User: A lone histidine stands among the leucines and arginines of a site on an XRE family transcriptional regulator from Polyangiaceae. I have an 88-residue minibinder aimed at it.

Target: MPRRTEPEPHCAKVGARLRELRVERGLSLSALADATGLSKGHLSSFERGLVALNAISLVTLARGLGMSPLYLLTFPHEDERAHVAELLRKLPDRDVTKLRQELTKEAGRK

Starting binder: SEISRISKEAERDFRKLLDEFGLDEEDFLSRFKDFKEAYKKDGEYLSFEDAIFFYVVYVFDEIGIDSLKDLSKFLLEFKFFLFFFEIE

In silico complex, binder last:
Amino acid sequence: MPRRTEPEPHCAKVGARLRELRVERGLSLSALADATGLSKGHLSSFERGLVALNAISLVTLARGLGMSPLYLLTFPHEDERAHVAELLRKLPDRDVTKLRQELTKEAGRK
Amino acid sequence: SEISRISKEAERDFRKLLDEFGLDEEDFLSRFKDFKEAYKKDGEYLSFEDAIFFYVVYVFDEIGIDSLKDLSKFLLEFKFFLFFFEIE
């Protein structure tokens, strides 16, 4: 029972994150619309938090951005754990694996 | 050490979250391992982030949770937990 006129603070957060990642990738709304098969107006509504997102939409948007849908639900400006995740996103997988292994040793885990 | 403290907090926070959703830790983690193994075939394999996302979405569907806010929090806490606690 989602209502498009109701305040949806989390939807606004996801929408802002979508815009942030789109801009990072250098994509216009039209370019993302082409990449996802979604209309430009629909995408604009998502970015403004006016339409509730579901898992299917997240996957579609993430594929258009060329990244995991996990990152659309990661808010680095609000949470230190999310900020760490954002920094790790920008590293090659082997560097992340090496860092994780080093930190795991330091934490006393094998 | 500071890293040891952070690791323990991640573990505690994640266990609390599992409890809030009525999820058994041993079952949840064992099934995650099985989920990852089911996608390791002939050189194909999910990224770490995709494995987390699709597994948690699957579990949330199974228990009837469709809250994007709960999904966001759970994904973050699970990823942070897994960063320190590798599941083989």
């Amino acid at each position: 029972m989602p209502r498009r006129t109701e305040p949806e603070p989390h939807c606004a957060k996801v929408g802002a994150r979508l815009r942030e990642l789109r801009v990072e990738r250098g994509l216009s709304l039209s370019a993302l619309a082409d990449a996802t098969g979604l209309s430009k107006g629909h995408l604009s509504s998502f970015e403004r938090g006016l339409v509730a997102l579901n898992a299917i939409s997240l996957v579609t948007l993430a594929r258009g951005l060329g990244m995991s849908p996990l990152y659309l639900l990661t808010f680095p400006h609000e949470d230190e754990r999310a900020h760490v995740a954002e920094l790790l996103r920008k590293l090659p997988d082997r560097d992340v694996t090496k860092l994780r292994q080093e930190l795991t040793k330091e934490a006393g885990r094998k | 050490s500071e890293i040891s403290r952070i690791s323990k907090e991640a573990e505690r926070d994640f266990r609390k979250l599992l409890d809030e959703f009525g999820l058994d830790e041993e079952d949840f983690l064992s099934r995650f391992k099985d989920f990852k193994e089911a996608y390791k075939k002939d050189g194909e394999y999910l990224s770490f982030e995709d494995a987390i996302f699709f597994y948690v979405v699957y579990v949330f569907d199974e228990i009837g949770i469709d809250s994007l806010k709960d999904l966001s929090k759970f994904l973050l806490e699970f990823k942070f937990f897994l960063f320190f606690f590798e599941i083989e």

How do they fit together?

Expert: Every structure and binding effect here is inferred by computation, not observed. The binder's fourth helix runs past that histidine, the target's H10, and along target L73, L70 and R81. Its third helix covers target V59 and Y71, and its first reaches target L103 and A107. This design starts as the current lead, against which each candidate is compared.

User: Does the candidate with binder substitutions E11D, L71F, F84E and E86M hold the target more tightly?

Expert: Seemingly not; its predicted grip loosens. Methionine cannot keep the salt bridge from the binder's E86 to target R100, and E84 puts a charge where phenylalanine grazed target L103. Either could contribute. Binder position 71 still touches target L73.

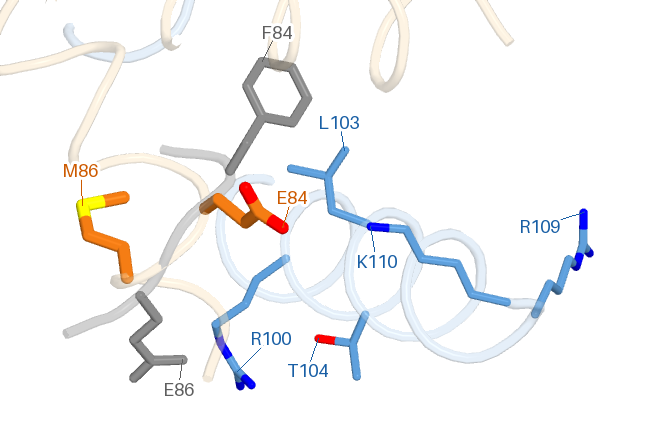
F84E and E86M near target R100, L103 and K110, with old side chains gray, new ones orange and target residues blue. These views use one predicted model apiece and draw its polar contacts as dashes; the description keeps to bonds found in a majority of the models.

User: Is the candidate with E9R, E49V, F84Q and E86D a stronger or weaker binder than the current lead?

Expert: Weaker, by prediction. Valine at 49, in the third helix, gives up glutamate's hydrogen bond to target Y71 and its contact with L70. The shorter D86 loses target R100. A new backbone hydrogen bond between Q84 and target T104 apparently does not compensate.

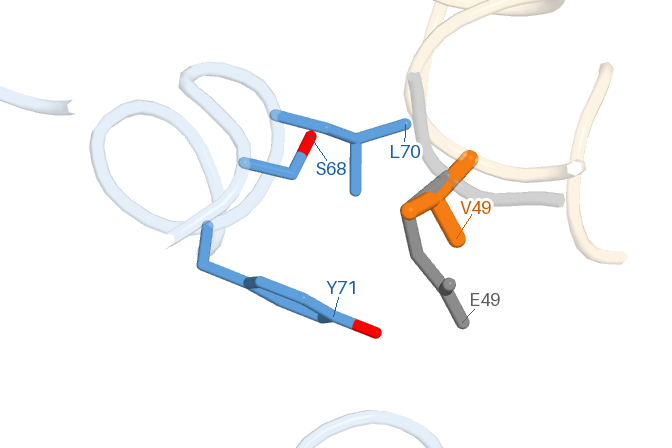
E49V beside target S68, L70 and Y71.

User: Tell me what F53N, L68I, L71I and K79F do to affinity.

Expert: They lower predicted affinity sharply, and no reliable bound structure emerges. All four original residues touched the target. Putting polar asparagine where the binder's F53 met target L58 and P69 is a plausible cost, though it cannot be separated from the rest.

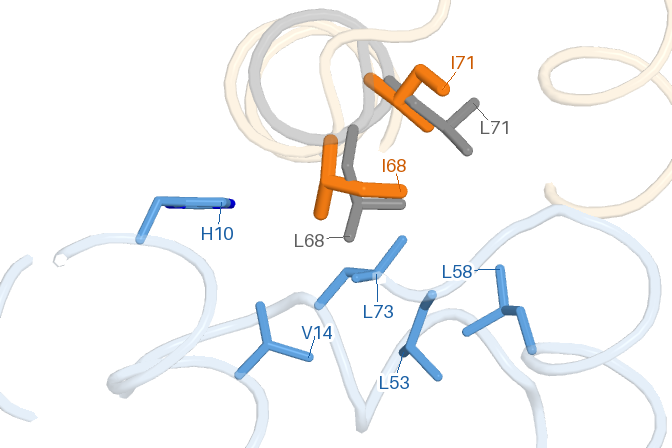
L68I and L71I with target H10, L53 and L73.

User: Weaker or stronger: the binder with E2K and A10S?

Expert: Weaker, in the prediction. In the first helix, position 2 has no lasting target contact and position 10 only grazes target R81, before and after. The binder's E86 loses its salt bridge to target R100, but local contacts offer no explanation.

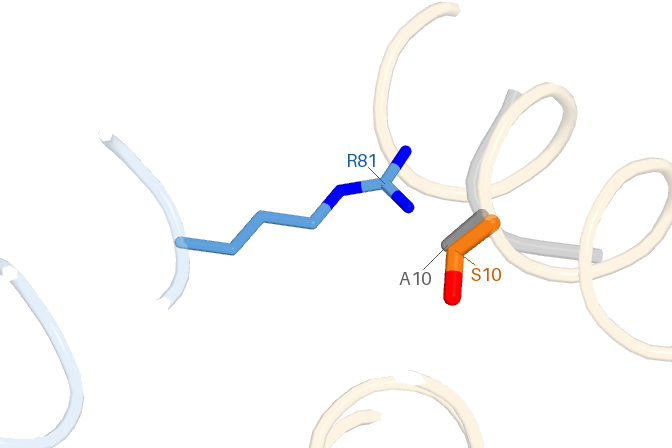
A10S near target R81.

User: Do I3M, D50E, V57L and S72A reduce affinity?

Expert: Yes, predicted affinity falls steeply. Alanine lacks the hydroxyl with which the binder's S72 bonded to target H10, and the longer E50 touches target S68 without aspartate's hydrogen bond. M3 and L57 keep their predecessors' partners, so the lost polar contacts are the likelier cause.

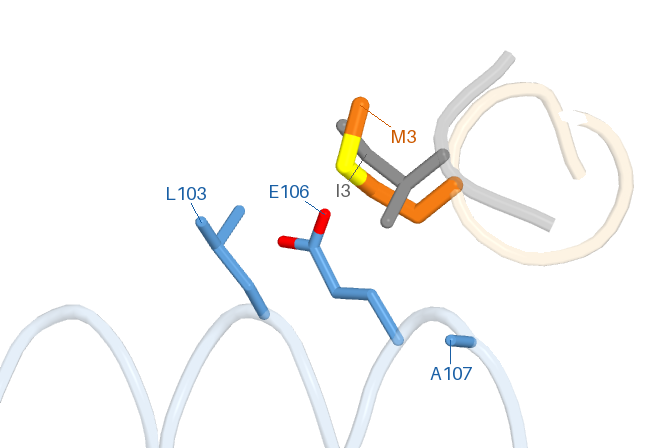
I3M against target L103, E106 and A107.

User: True or false: I3V with A10W strengthens binding.

Expert: False; predicted binding is essentially unchanged, and the current lead stays. Valine preserves isoleucine's contacts with target L103, E106 and A107. Tryptophan lies against target R81, which alanine only brushed, yet the pair brings no net gain.

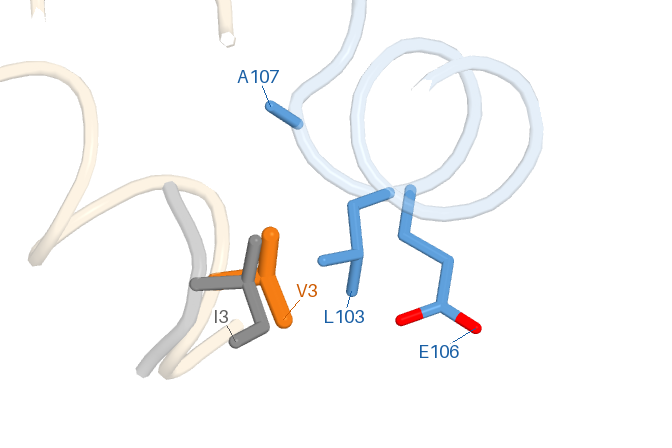
I3V beside target L103, E106 and A107.

User: Does the A10L and D13E candidate hold on more tightly?

Expert: Seemingly not; the modelled grip loosens. Glutamate keeps aspartate's salt bridge to target R81, which leucine only skims. Elsewhere, the binder's I3 loses target L103 while its F80 gains V84 and A85, leaving no clear cause.

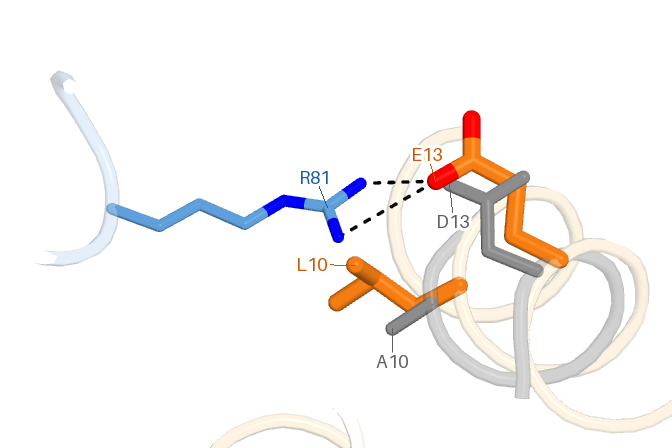
D13E and A10L around target R81.

User: With I3F, S4E, E11V and E88S, is the binder stronger or weaker than the current lead?

Expert: It is predicted to be weaker. Binder positions 3 and 4 both lose target A107, perhaps because the larger side chains fit poorly against that helix. Positions 11 and 88 have no stable contact in either form.

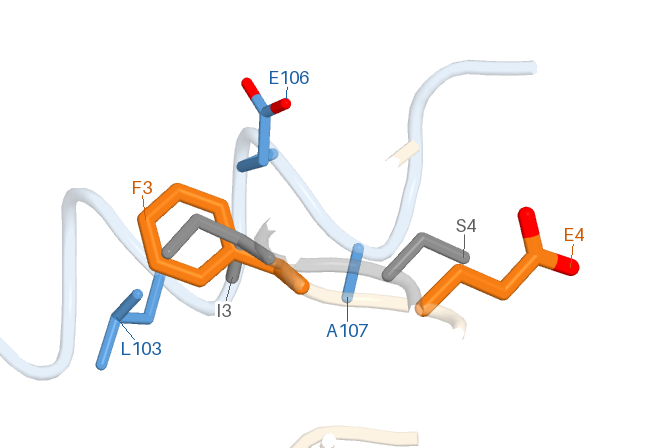
I3F and S4E near target L103, E106 and A107.

User: Tell me how I3V, E49D, L76Y and K79N affect affinity.

Expert: They lower it, in the model. Asparagine at 79, in the fourth helix, loses lysine's hydrogen bond to target Y71 and most of its contact with L70, and V3 slips off target L103. Those losses may outweigh the new hydrogen bond from Y76 to target D79. D49 keeps glutamate's contacts.

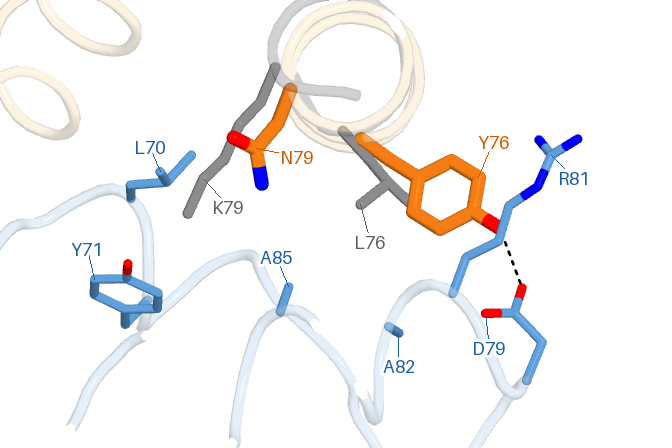
L76Y and K79N with target L70, Y71, D79 and R81.

User: Weaker or stronger with I3L and E11V?

Expert: The prediction is weaker. Leucine meets the same target residues as isoleucine, and position 11 still has no steady partner, so the contacts do not account for it.

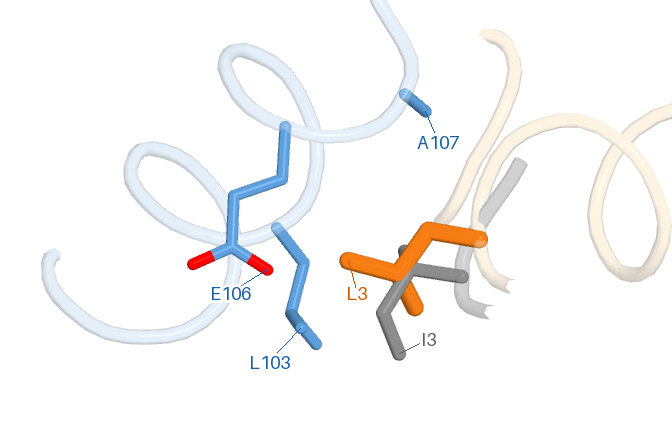
I3L against target L103, E106 and A107.

User: Do S7Y, L76F, E77F and K79F reduce affinity?

Expert: Yes, computed affinity decreases. Y7 settles against target A107 and R109, F76 keeps leucine's partners, and F79 meets target L70 and A85. However, the binder loses the salt bridge from E77 to target R81 and the hydrogen bond from K79 to target Y71. The added rings may not repay that.

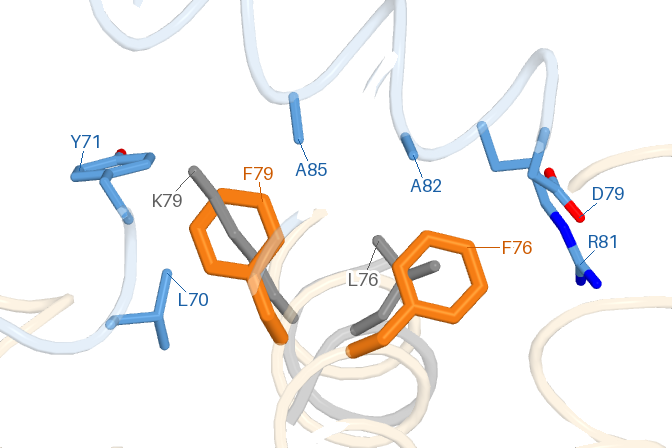
L76F and K79F near target L70, D79, R81 and A85.

User: True or false: E49P with K79F strengthens binding.

Expert: True, predicted binding improves, and this candidate becomes the current lead. Both hydrogen bonds to target Y71 go, but proline nestles against target S68, L70 and Y71, while phenylalanine spans target L70, A85 and L88. The binder's I52 also reaches L70. This largely nonpolar patch may suit rings better than charged side chains. K79F also appears in two losing candidates, so the credit belongs to the pair.

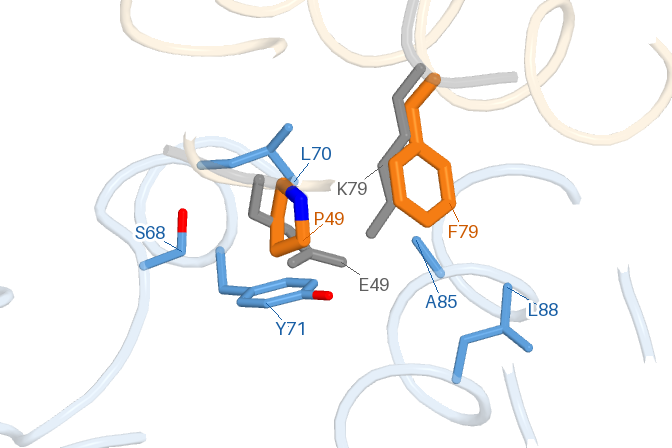
E49P and K79F around target L70, Y71, A85 and L88.

User: Does adding S7A and F85N tighten the hold?

Expert: Seemingly not; the predicted grip stays similar, so neither is kept. In the current lead, the binder's S7 hydrogen-bonds to target R109 and its F85 rests against that arginine. Both replacements merely brush it, suggesting these contacts matter little, or that a new backbone hydrogen bond from binder F83 to target T104 offsets them.

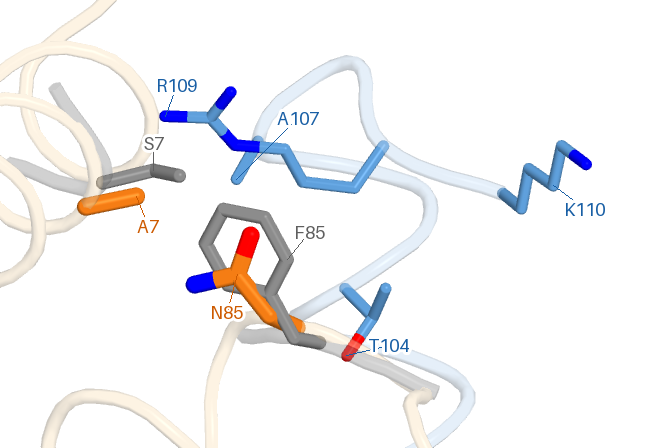
F85N and S7A near target T104, A107 and R109.

User: Is the candidate with S7A, A10S, L68F and F80I stronger or weaker than the current lead?

Expert: Stronger by prediction, and all four carry forward. At the fourth helix's start, leucine touched target H10 and L73; phenylalanine reaches target L53, N54 and L58, and its backbone bonds to H10. I80 adds target V84 and A85 to the existing R81 contact, and the binder's R5 gains a salt bridge to target E80. A7 and S10 scarcely touch the target, so broader nonpolar packing is a plausible, though unisolated, explanation.

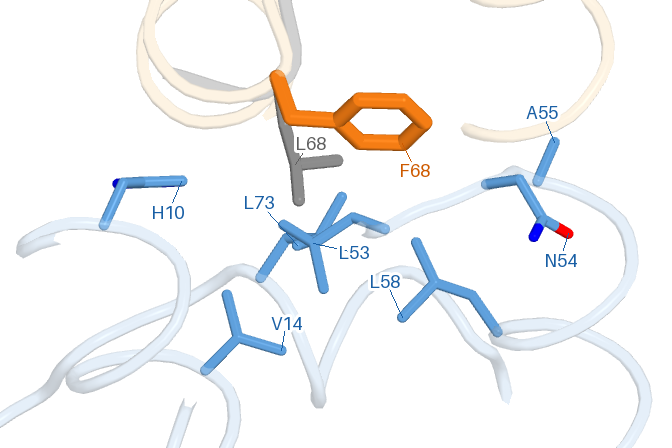
L68F among target H10, L53, N54 and L58.

User: Tell me what I80F, L82G, F83L and E88D do to affinity.

Expert: They raise predicted affinity, making a new current lead. Much of the change centres on target R100. G82 forms a backbone hydrogen bond to it where leucine made only glancing contact, and D88 adds a salt bridge that glutamate did not hold. L83 keeps target L88 and R100 but loses L103, which the binder's F84 now contacts. The restored F80 touches target R81 and V84. Better engagement of R100 may explain the gain.

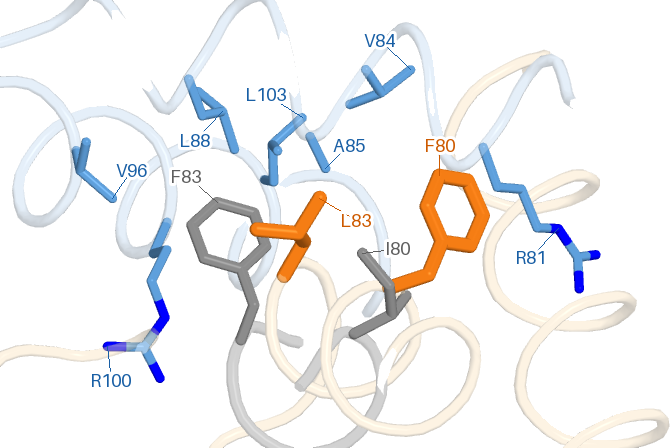
F83L and I80F near target R81, V84, L88 and R100.

User: Weaker or stronger with A7I, F68Y, L76Y and F84L?

Expert: Much weaker, by prediction. Y68 adds a hydrogen bond to the backbone of target A55, and Y76 bonds to target D79 and the backbone of A82. Meanwhile, L84 only grazes target L103 and A107, where phenylalanine sat snugly, and I7 has no steady contact. Lost packing or the cost of taking hydroxyls out of water could be responsible, but the size of the drop is unexplained.

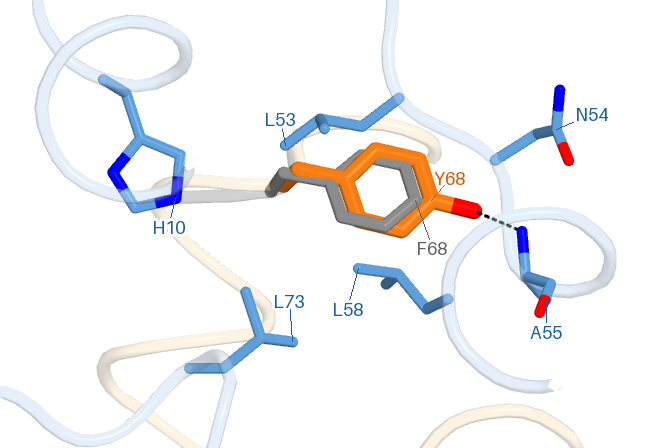
F68Y with target H10, L53, A55 and L58.

User: Which design comes out best?

Expert: The current lead, predicted to bind far better than the start, with a confidently modelled interface. It carries S7A, A10S, E49P, L68F, K79F, L82G, F83L and E88D, with position 80 back to phenylalanine.

Final binder: SEISRIAKESERDFRKLLDEFGLDEEDFLSRFKDFKEAYKKDGEYLSFPDAIFFYVVYVFDEIGIDSFKDLSKFLLEFFFFGLFFEID

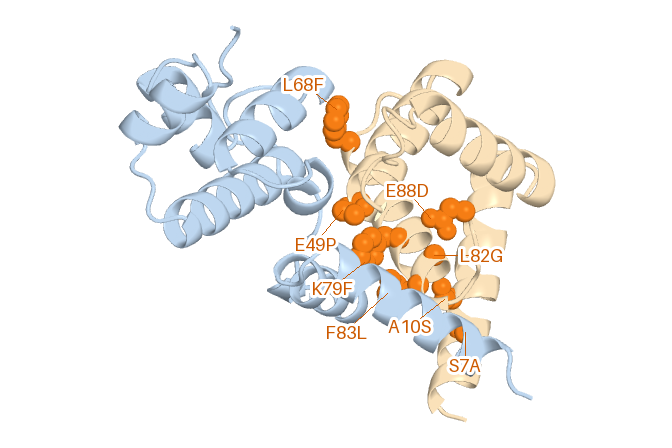
The final complex, with the target pale blue, the binder pale orange and side chains that differ from the start as orange spheres.

User: What does this target want from a binder?

Expert: The predictions favor nonpolar coverage from the third and fourth helices, edged by polar contacts. The binder's P49, I52, F53 and F79 gather around target L70, F68 covers target L53 and L58, and L76 and F80 lie against target R81. At the far end, binder I3 and F84 meet target L103 and A107, and L83 meets target L88.

For polar contacts, they favor binder acids at 13 and 77 for target R81, an acid at 88 and the backbone of G82 for target R100, serine at 72 for target H10, and aspartate at 50 for target S68.

They disfavor candidates that remove those bonds to H10, S68 or R81, make binder position 53 or 84 polar, or put aromatics at 76. Extra hydrogen bonds do not ensure better predicted binding. Because every candidate combines substitutions, these preferences are firmer for the combinations than for any single residue.